# Recognition of a DUF2958 protein by a nanobody

The target is a DUF2958 domain-containing protein from Verrucomicrobiaceae. Its site combines the face of a β-sheet, adjoining loops and a helix bearing both acidic and aliphatic side chains. The binder is a nanobody (VHH) of 120 residues. Nothing here is measured; structures and outcomes alike are computed predictions.

Target sequence: MPLIPEHLRRELVLNYRITDVAPHAEVATPDHRPEVRLFTPNANAVWLLTELNPDTNVAFGLGDLGVGSPELGYIDLDELEALAAVEGFEIEVDLEFDTMRRLSEWAERARVAGRIEDW

Starting binder: QVQLVESGGGLVQPGGSLRLSCAASGFTLSDYWMSWVRQAPGEGFEWVSSINQGGITFDGDSAKGRFTTSRDDAKNTLYLQMSNLQPEDTGVYYCATVGIWRSRDEKGSWGQGTQVTVSS

This is the structural model for those sequences.
């Protein structure tokens, strides 16, 4: 079973494609709203994802692995999906997650707090 | 290239102890979230334990009270200390990485595994 529901995956891929073609319009990378929140109920990790490259299965977003240092970066979904298939290791999608905030706003708030907080 | 090599498995009697090692090369182990998983014969993978970059551990139900995950940063090595082993702990034990990568060219890894057999 895929970790990310198809409709959410499609939103991430659309954002990736927008970013991929943006250089002709602007120098800066687009600042997308996160579309997907993943979390581990028993390991204090949270990922807010904005983009997914469908060819490599590599996402981009803000990750907080529970150590006081949330980071923007690349998330290998092959890696996460392999662990999510392991009995007892739970990674869940937050089906209620919806935000008007851009990833940069989430990242700055998390940097100040030392963790990804609800906003 | 990122590589993980598990060792320390073997045959042990019920109630016995083993210490597994996972030597990392090609990356600094303490920069990543590390996990132990196991696979019994004919079964799927089961999560045993994880340790985050800060050294805080999270244990699966099978590990609570019996297994301890630790890390030696100087040796770039992850450990699993197992005690009071029972036949149902028999299987191949793997270590694995999860991370937030700075380059899309970086990938996580699983080791080849080390066999643990608990039998009289």
């Amino acid at each position: 079973m895929p970790l990310i529901p198809e409709h959410l995956r499609r939103e991430l891929v659309l954002n990736y494609r927008i970013t991929d073609v943006a250089p002709h319009a602007e120098v800066a990378t687009p600042d997308h709203r996160p579309e997907v929140r993943l979390f581990t109920p028993n390991a204090n990790a949270v990922w807010l994802l904005t983009e997914l490259n469908p060819d490599t299965n590599v996402a981009f977003g803000l990750g907080d692995l529970g150590v006081g240092s949330p980071e923007l970066g690349y998330i290998d979904l092959d890696e996460l999906e392999a662990l999510a298939a392991v009995e007892g290791f739970e990674i869940e999608v937050d089906l209620e997650f919806d935000t008007m905030r851009r990833l940069s706003e989430w990242a700055e708030r998390a940097r100040v707090a030392g963790r990804i907080e609800d906003w | 290239q990122v590589q993980l090599v598990e060792s320390g498995g073997g045959l042990v009697q019920p109630g016995g102890s083993l210490r597994l090692s996972c030597a990392a090369s090609g990356f600094t182990l303490s920069d990543y979230w590390m996990s132990w998983v196991r696979q019994a014969p004919g079964e799927g993978f089961e999560w045993v334990s994880s340790i985050n970059q800060g050294g805080i551990t999270f244990d699966g139900d099978s590990a609570k009270g019996r297994f301890t995950t630790s890390r030696d940063d100087a040796k770039n090595t992850l450990y699993l200390q197992m005690s009071n082993l029972q036949p149902e702990d028999t299987g191949v034990y793997y270590c694995a990485t999860v991370g937030i990568w700075r380059s899309r060219d970086e990938k996580g890894s699983w080791g080849q595994g080390t066999q643990v057999t608990v039998s009289s």

Numbering runs sequentially along each chain and follows no antibody scheme. In the starting model, the binder's CDR3 loop lies along the target strand containing Tyr74, CDR2 meets target Val67, and framework residues cover target Val86 to Phe89. Each trial mutates the incumbent, the best design so far, and is judged against it.

## CDR3 and the surface around target Glu79

Trial 1 makes W101R in CDR3. Binder Trp101 rests against target Tyr74, shares a backbone hydrogen bond with it, and also hydrogen-bonds to target Glu79. After the mutation, the binder shows a predicted gain in affinity and becomes the incumbent. Arg101 keeps both interactions with Tyr74 and forms a salt bridge with Glu79. Neighbouring contacts also shift, but a positive charge beside an acidic patch is the likely benefit.

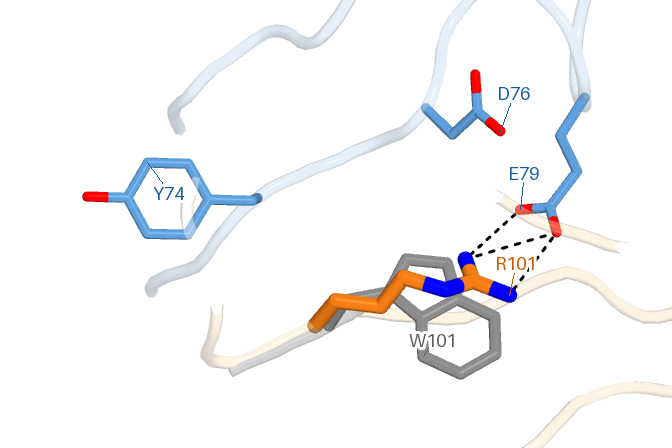
W101R beside target Tyr74, Asp76 and Glu79, with the old side chain gray, the new one orange and target residues blue. Each close-up shows one of several predicted models, with close polar atoms joined by dashes; the text goes by what most predictions agree on, which may be fewer bonds.

Trial 2 makes G99F, at a CDR3 glycine whose backbone hydrogen-bonds to target Glu79. Carrying it, the binder forms a modelled interaction far weaker than the incumbent's. The complex cannot be placed reliably, so no new contacts can be described. There is probably too little room for a ring, and Gly99 stays.

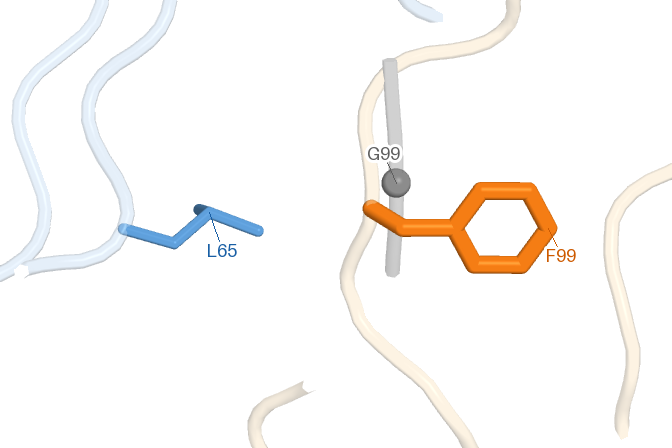
G99F beside target Leu65.

Trial 3, I100A, shortens a CDR3 side chain that lies over target Gly63, Leu65, Glu71, Gly73 and Ile75. The computed result is much weaker binding. Ala100 only grazes target Gly73 to Ile75, and binder Val98 loses target Leu80. Glycines in a sheet can leave a hollow in its face, which isoleucine plausibly fills and a methyl group cannot.

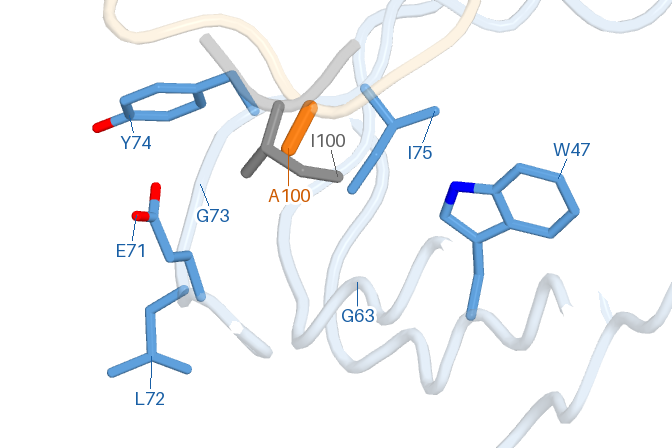
I100A over target Gly63, Glu71, Gly73 and Ile75.

Trial 4, I100G, removes the same side chain from that surface altogether. When it is introduced, predicted binding is weakened. Gly100 makes only glancing contact with target Leu65 and Tyr74. Binder Trp33 gains target Leu65, while binder Val98 and Trp110 lose target Leu80 and Val86, respectively. Lost packing is again the likely cause, though the contacts do not explain why glycine costs less than alanine.

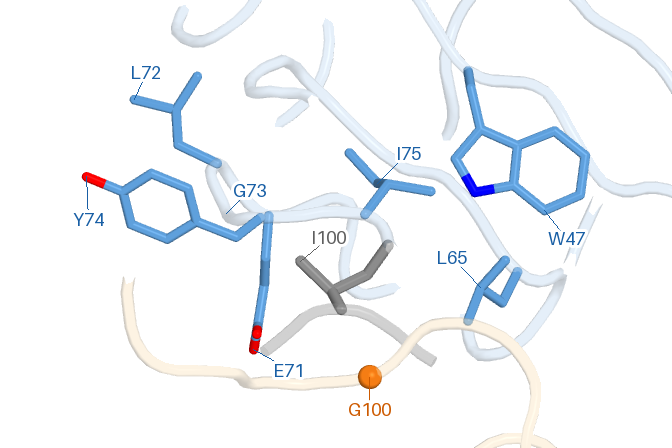
I100G near target Leu65, Gly73 and Tyr74.

Trial 5 makes G108S near the end of CDR3, where the glycine backbone hydrogen-bonds to target Asp76. The mutation is expected to raise affinity and is carried forward. Ser108 hydrogen-bonds to target Glu79. A small hydroxyl group suits a carboxylate partner, and replacing glycine may also steady the loop.

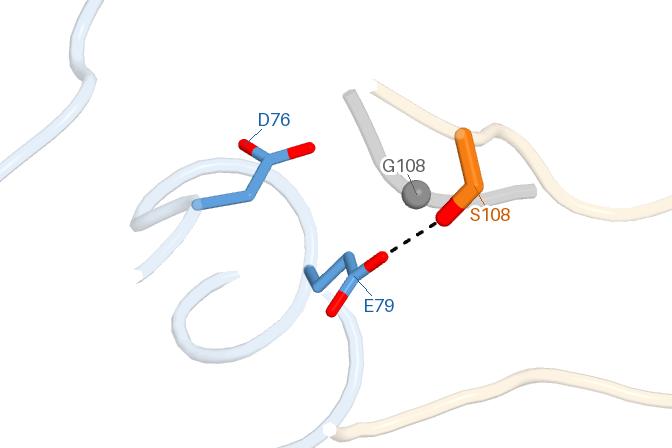
G108S beside target Asp76 and Glu79.

## CDR2, CDR1 and the base of CDR3

Trial 6, N52D, alters a CDR2 asparagine that leans on target Val67. After this change, the binder shows a predicted loss in affinity. Asp52 has no persistent partner, and binder Trp33 loses target Thr40. Because the two side chains are similar in shape, the probable fault is a negative charge brought near a nonpolar residue on an acidic target.

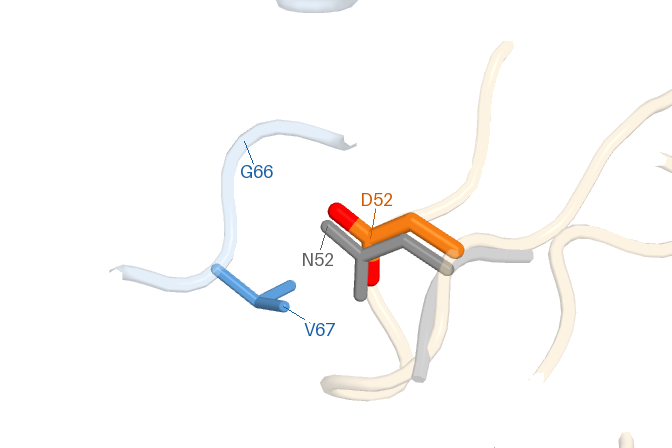
N52D beside target Gly66 and Val67.

Trial 7 repeats G99F, now with Ser108 in the binder and Gly99 in light contact with target Leu65, Tyr74, Ile75 and Glu79. With phenylalanine, the predicted interaction is far weaker than the incumbent's. Again no dependable bound arrangement emerges, which supports the inference that this position cannot accommodate such bulk.

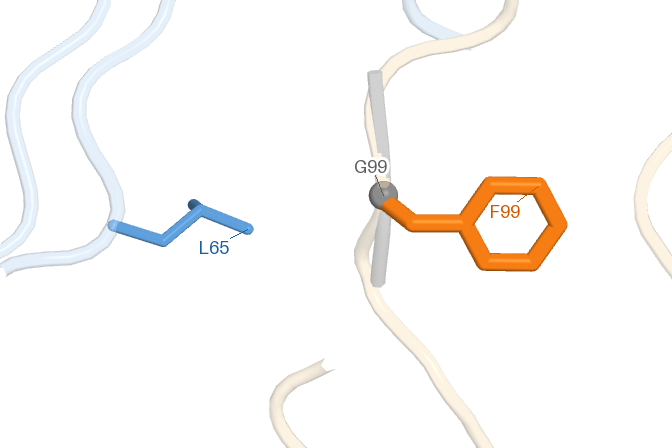
G99F near target Leu65.

Trial 8 makes S35T in CDR1, where serine just reaches target Leu83. Computed binding is essentially unaltered, and the incumbent keeps Ser35. Thr35 does settle against Leu83, presumably through its extra methyl group, but the added contact appears to be worth little.

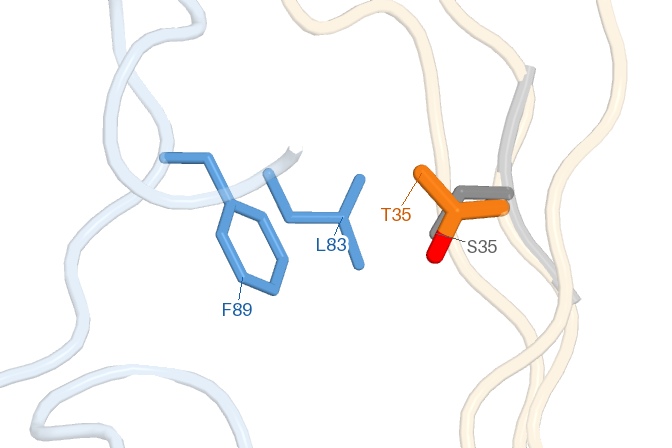
S35T beside target Leu83 and Phe89.

## The target sheet around Gly73 and Tyr74

Trial 9, R101W, restores the starting tryptophan in place of the arginine that bonds to the backbone of target Tyr74 and pairs with target Glu79. When it enters the incumbent, modelled binding is greatly weakened. Trp101 loses both interactions and lies instead against target Trp47, Gly61 to Gly63 and Gly73 to Ile75. This broad contact apparently cannot replace the polar bonds, and it may intrude on the space used by binder Ile100.

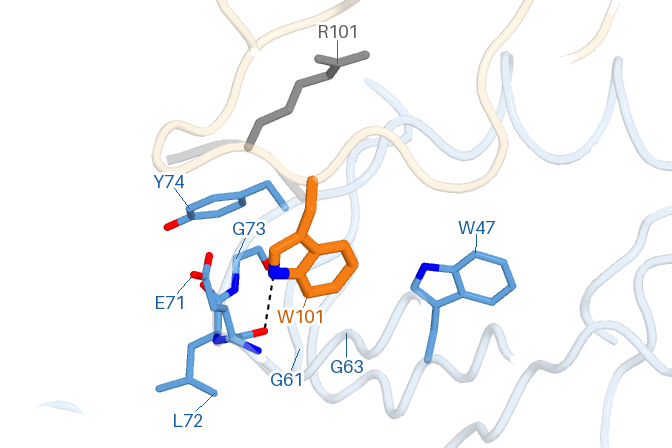
R101W among target Trp47, Gly61, Gly63, Gly73 and Tyr74.

Trial 10, I100L, exchanges the isoleucine covering target Gly63, Leu65, Glu71 and Gly73 for its isomer. The mutation is expected to lower affinity. Leu100 keeps most of these partners but trades Leu65 for target Ile75. With size unchanged, the loss suggests that the position of the branch matters.

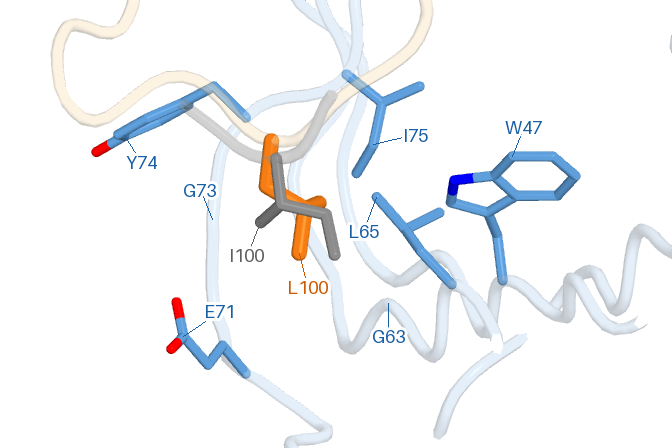
I100L over target Gly63, Leu65, Gly73 and Ile75.

Trial 11 combines R102M/R104W in CDR3. Binder Arg102 forms a salt bridge with target Glu71, and binder Arg104 lies against target Tyr74. After both mutations, the binder shows a predicted drop in affinity. Met102 only brushes Tyr74, while Trp104 spreads over a target patch including Tyr16, Val58, Phe60 and Tyr74 and makes a backbone hydrogen bond to target Thr56. Losing the salt bridge and positive charge may outweigh this packing, although neither mutation is tested alone.

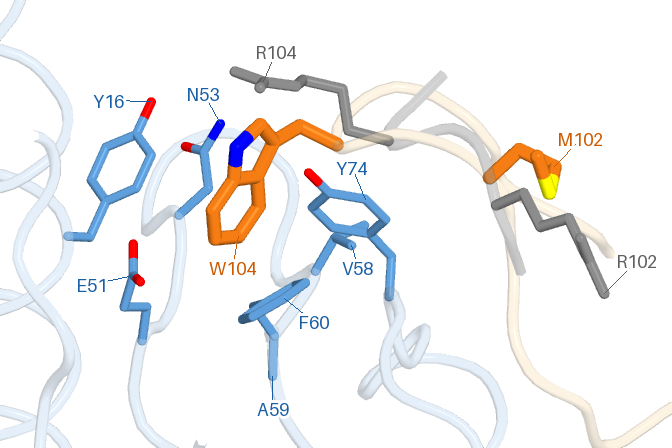
R102M/R104W with target Tyr16, Val58, Phe60 and Tyr74.

Trial 12 makes I100T, again at the side chain spanning target Gly63, Leu65, Glu71 and Gly73. Carrying threonine, the binder forms a far weaker modelled interaction than the incumbent does. Thr100 retains only Gly73. It branches as isoleucine does but is shorter and polar, so branching alone seems insufficient.

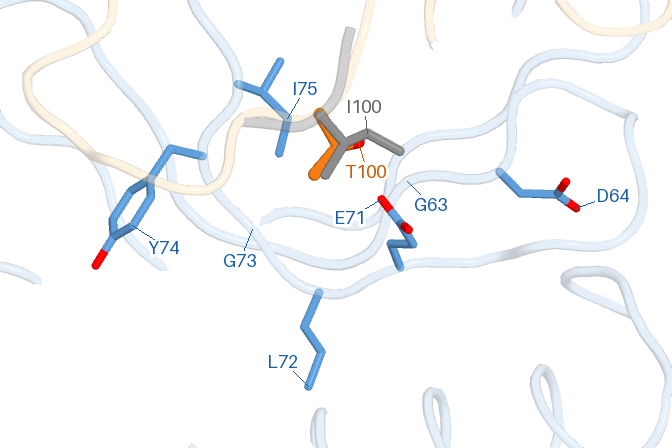
I100T near target Gly63, Glu71 and Gly73.

Trial 13 combines V98L/R104P in CDR3. Binder Val98 touches target Trp47 and Leu80, and binder Arg104 touches target Tyr74. The computed outcome is tighter binding, and both mutations pass into the incumbent. Leu98 keeps valine's partners and extends to target Leu83, Pro104 stays against Tyr74, and binder Trp33 loses target Trp47. Leucine may fill the hydrophobic space beside the helix, and proline may stiffen the loop, but their contributions cannot be separated.

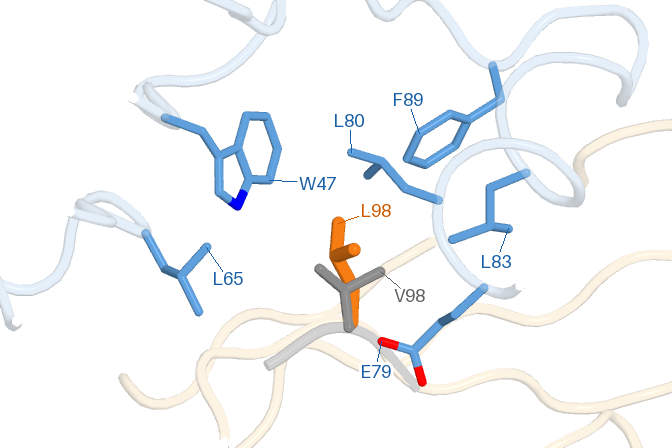
V98L among target Trp47, Leu80 and Leu83.

Trial 14 makes I100M, where isoleucine now contacts target Gly63, Glu71 and Gly73. When methionine is introduced, predicted binding is weakened. Met100 keeps these partners and adds target Ile75, so the contacts do not explain the loss. One possibility is the cost of ordering a flexible, unbranched chain.

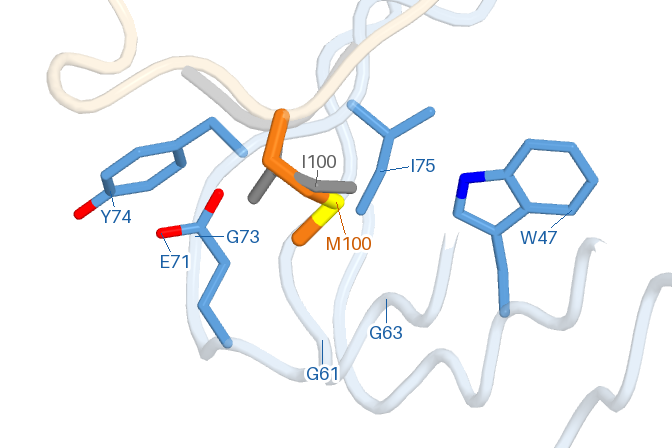
I100M over target Gly63, Glu71, Gly73 and Ile75.

## The target's flanking loops and acidic patch

Trial 15, F58I, replaces a CDR2 ring that sits against target Ala43. This mutation is expected to reduce affinity. Ile58 scarcely reaches Ala43, although binder Leu98 gains target Phe89. The longer, flatter phenylalanine probably spans the gap to this loop better.

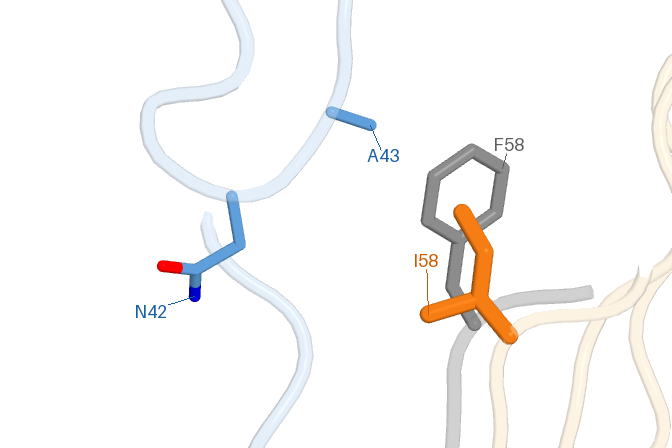
F58I beside target Asn42 and Ala43.

Trial 16 makes N52E at the CDR2 asparagine adjoining target Val67. After the substitution, the binder shows a large predicted loss in affinity. Glu52 still touches Val67, but binder Phe58 loses target Ala43. As with aspartate, an unpaired negative charge is a plausible cause, and the longer chain may also displace CDR2.

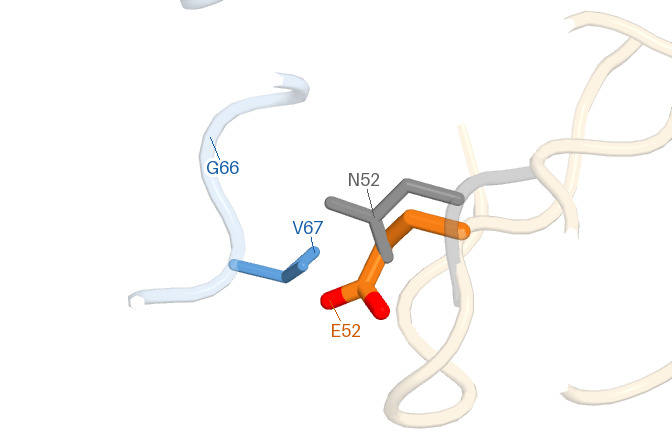
N52E beside target Gly66 and Val67.

Trial 17, S108T, adds a methyl group to the serine that hydrogen-bonds to target Glu79 and, through its backbone, to target Asp76. The mutant forms a predicted interaction that roughly matches the incumbent's, and Ser108 is retained. Thr108 only skims both acids, and binder Trp33 loses target Thr40. The parity suggests that hydrogen bonding is not the whole explanation for serine's advantage over glycine.

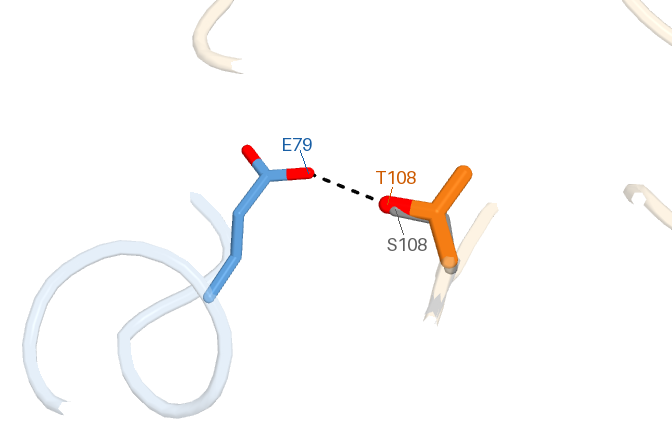
S108T beside target Glu79.

Trial 18 makes Q53L in CDR2, where glutamine lies against target Leu65 and Val67. Computed binding is tighter, and the mutant becomes the incumbent. Leu53 has the same partners. The gain probably comes from matching their chemistry, since an aliphatic side chain can cover them without taking a polar amide out of water.

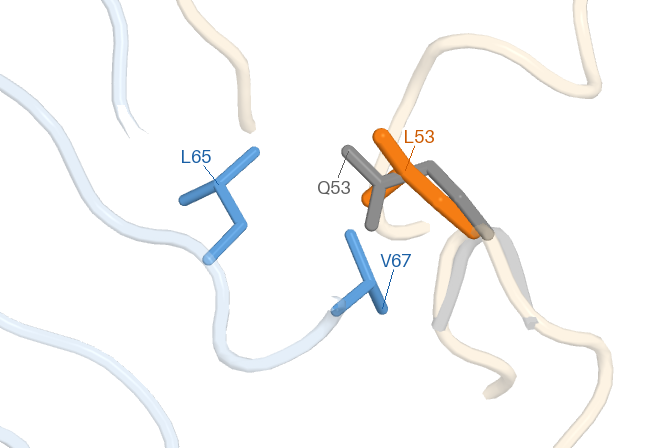
Q53L against target Leu65 and Val67.

Trial 19 combines R101W/S103Y in CDR3. Binder Arg101 holds the backbone of target Tyr74 and the carboxylate of target Glu79, while binder Ser103 lightly touches Tyr74. When the pair is introduced, predicted binding is greatly weakened. Trp101 keeps the backbone bond and rests on Tyr74, but the salt bridge is gone, and Tyr103 remains peripheral. Binder Thr97 loses its hydrogen bond to Glu79, and binder Trp33 and Trp110 lose target Ala45 and Ala82, respectively. Since R101W alone is very costly in trial 9, it is the likelier cause.

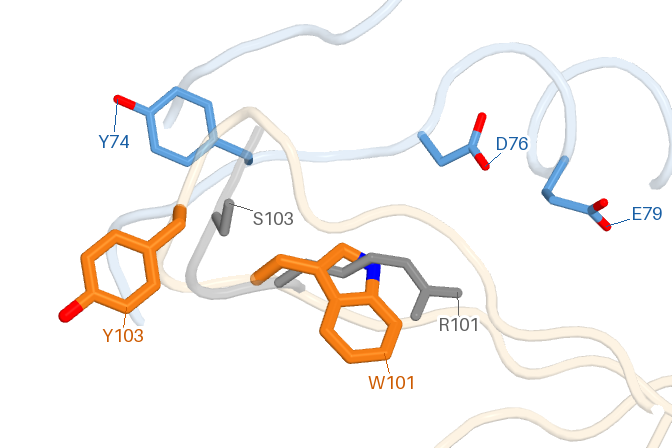
R101W/S103Y beside target Tyr74, Asp76 and Glu79.

## The interface as a whole

The best design is the incumbent from trial 18. It carries Q53L/V98L/W101R/R104P/G108S and is predicted to bind far better than the starting nanobody, through a confidently modelled interface.

Final binder: QVQLVESGGGLVQPGGSLRLSCAASGFTLSDYWMSWVRQAPGEGFEWVSSINLGGITFDGDSAKGRFTTSRDDAKNTLYLQMSNLQPEDTGVYYCATLGIRRSPDEKSSWGQGTQVTVSS

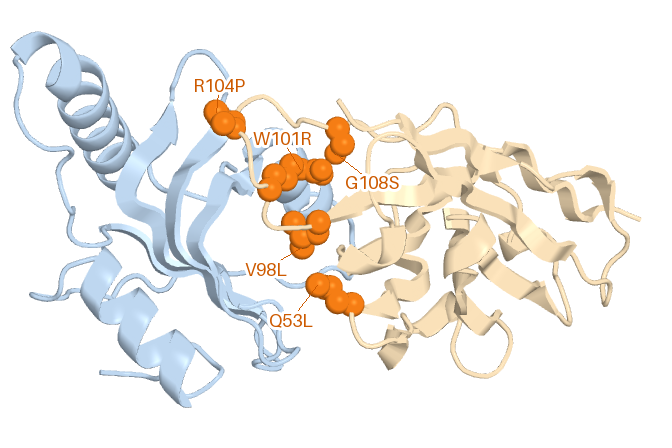
The final complex, with the target pale blue, the binder pale orange and side chains that differ from the start as orange spheres.

The predictions favor a binder whose CDR3 fits the target sheet closely and complements the nearby acids. Binder position 100 calls for isoleucine over target Gly63 and Gly73, and position 101 for arginine, which joins a backbone bond at target Tyr74 to a salt bridge at target Glu79. Glycine suits binder position 99, and a small hydroxyl-bearing residue suits 108. Binder Leu98 and Pro104 are favored as a pair. In CDR2, the preferences are neutral asparagine at 52, aliphatic leucine at 53 and aromatic phenylalanine at 58.

Other modelled contacts persist without being tested by mutation. Binder Lys107 pairs with target Asp76 and Asp78, binder Trp33 covers target Thr40 and Ala45, and the binder's framework residues Val37, Phe45, Trp47 and Trp110 hold the target segment from Val86 to Phe89.

In the binder, the predictions argue against a bulky ring at 99, smaller, polar or differently shaped side chains at 100, tryptophan at 101 and acids at 52. They favor matched shape and charge over a merely broader contact surface.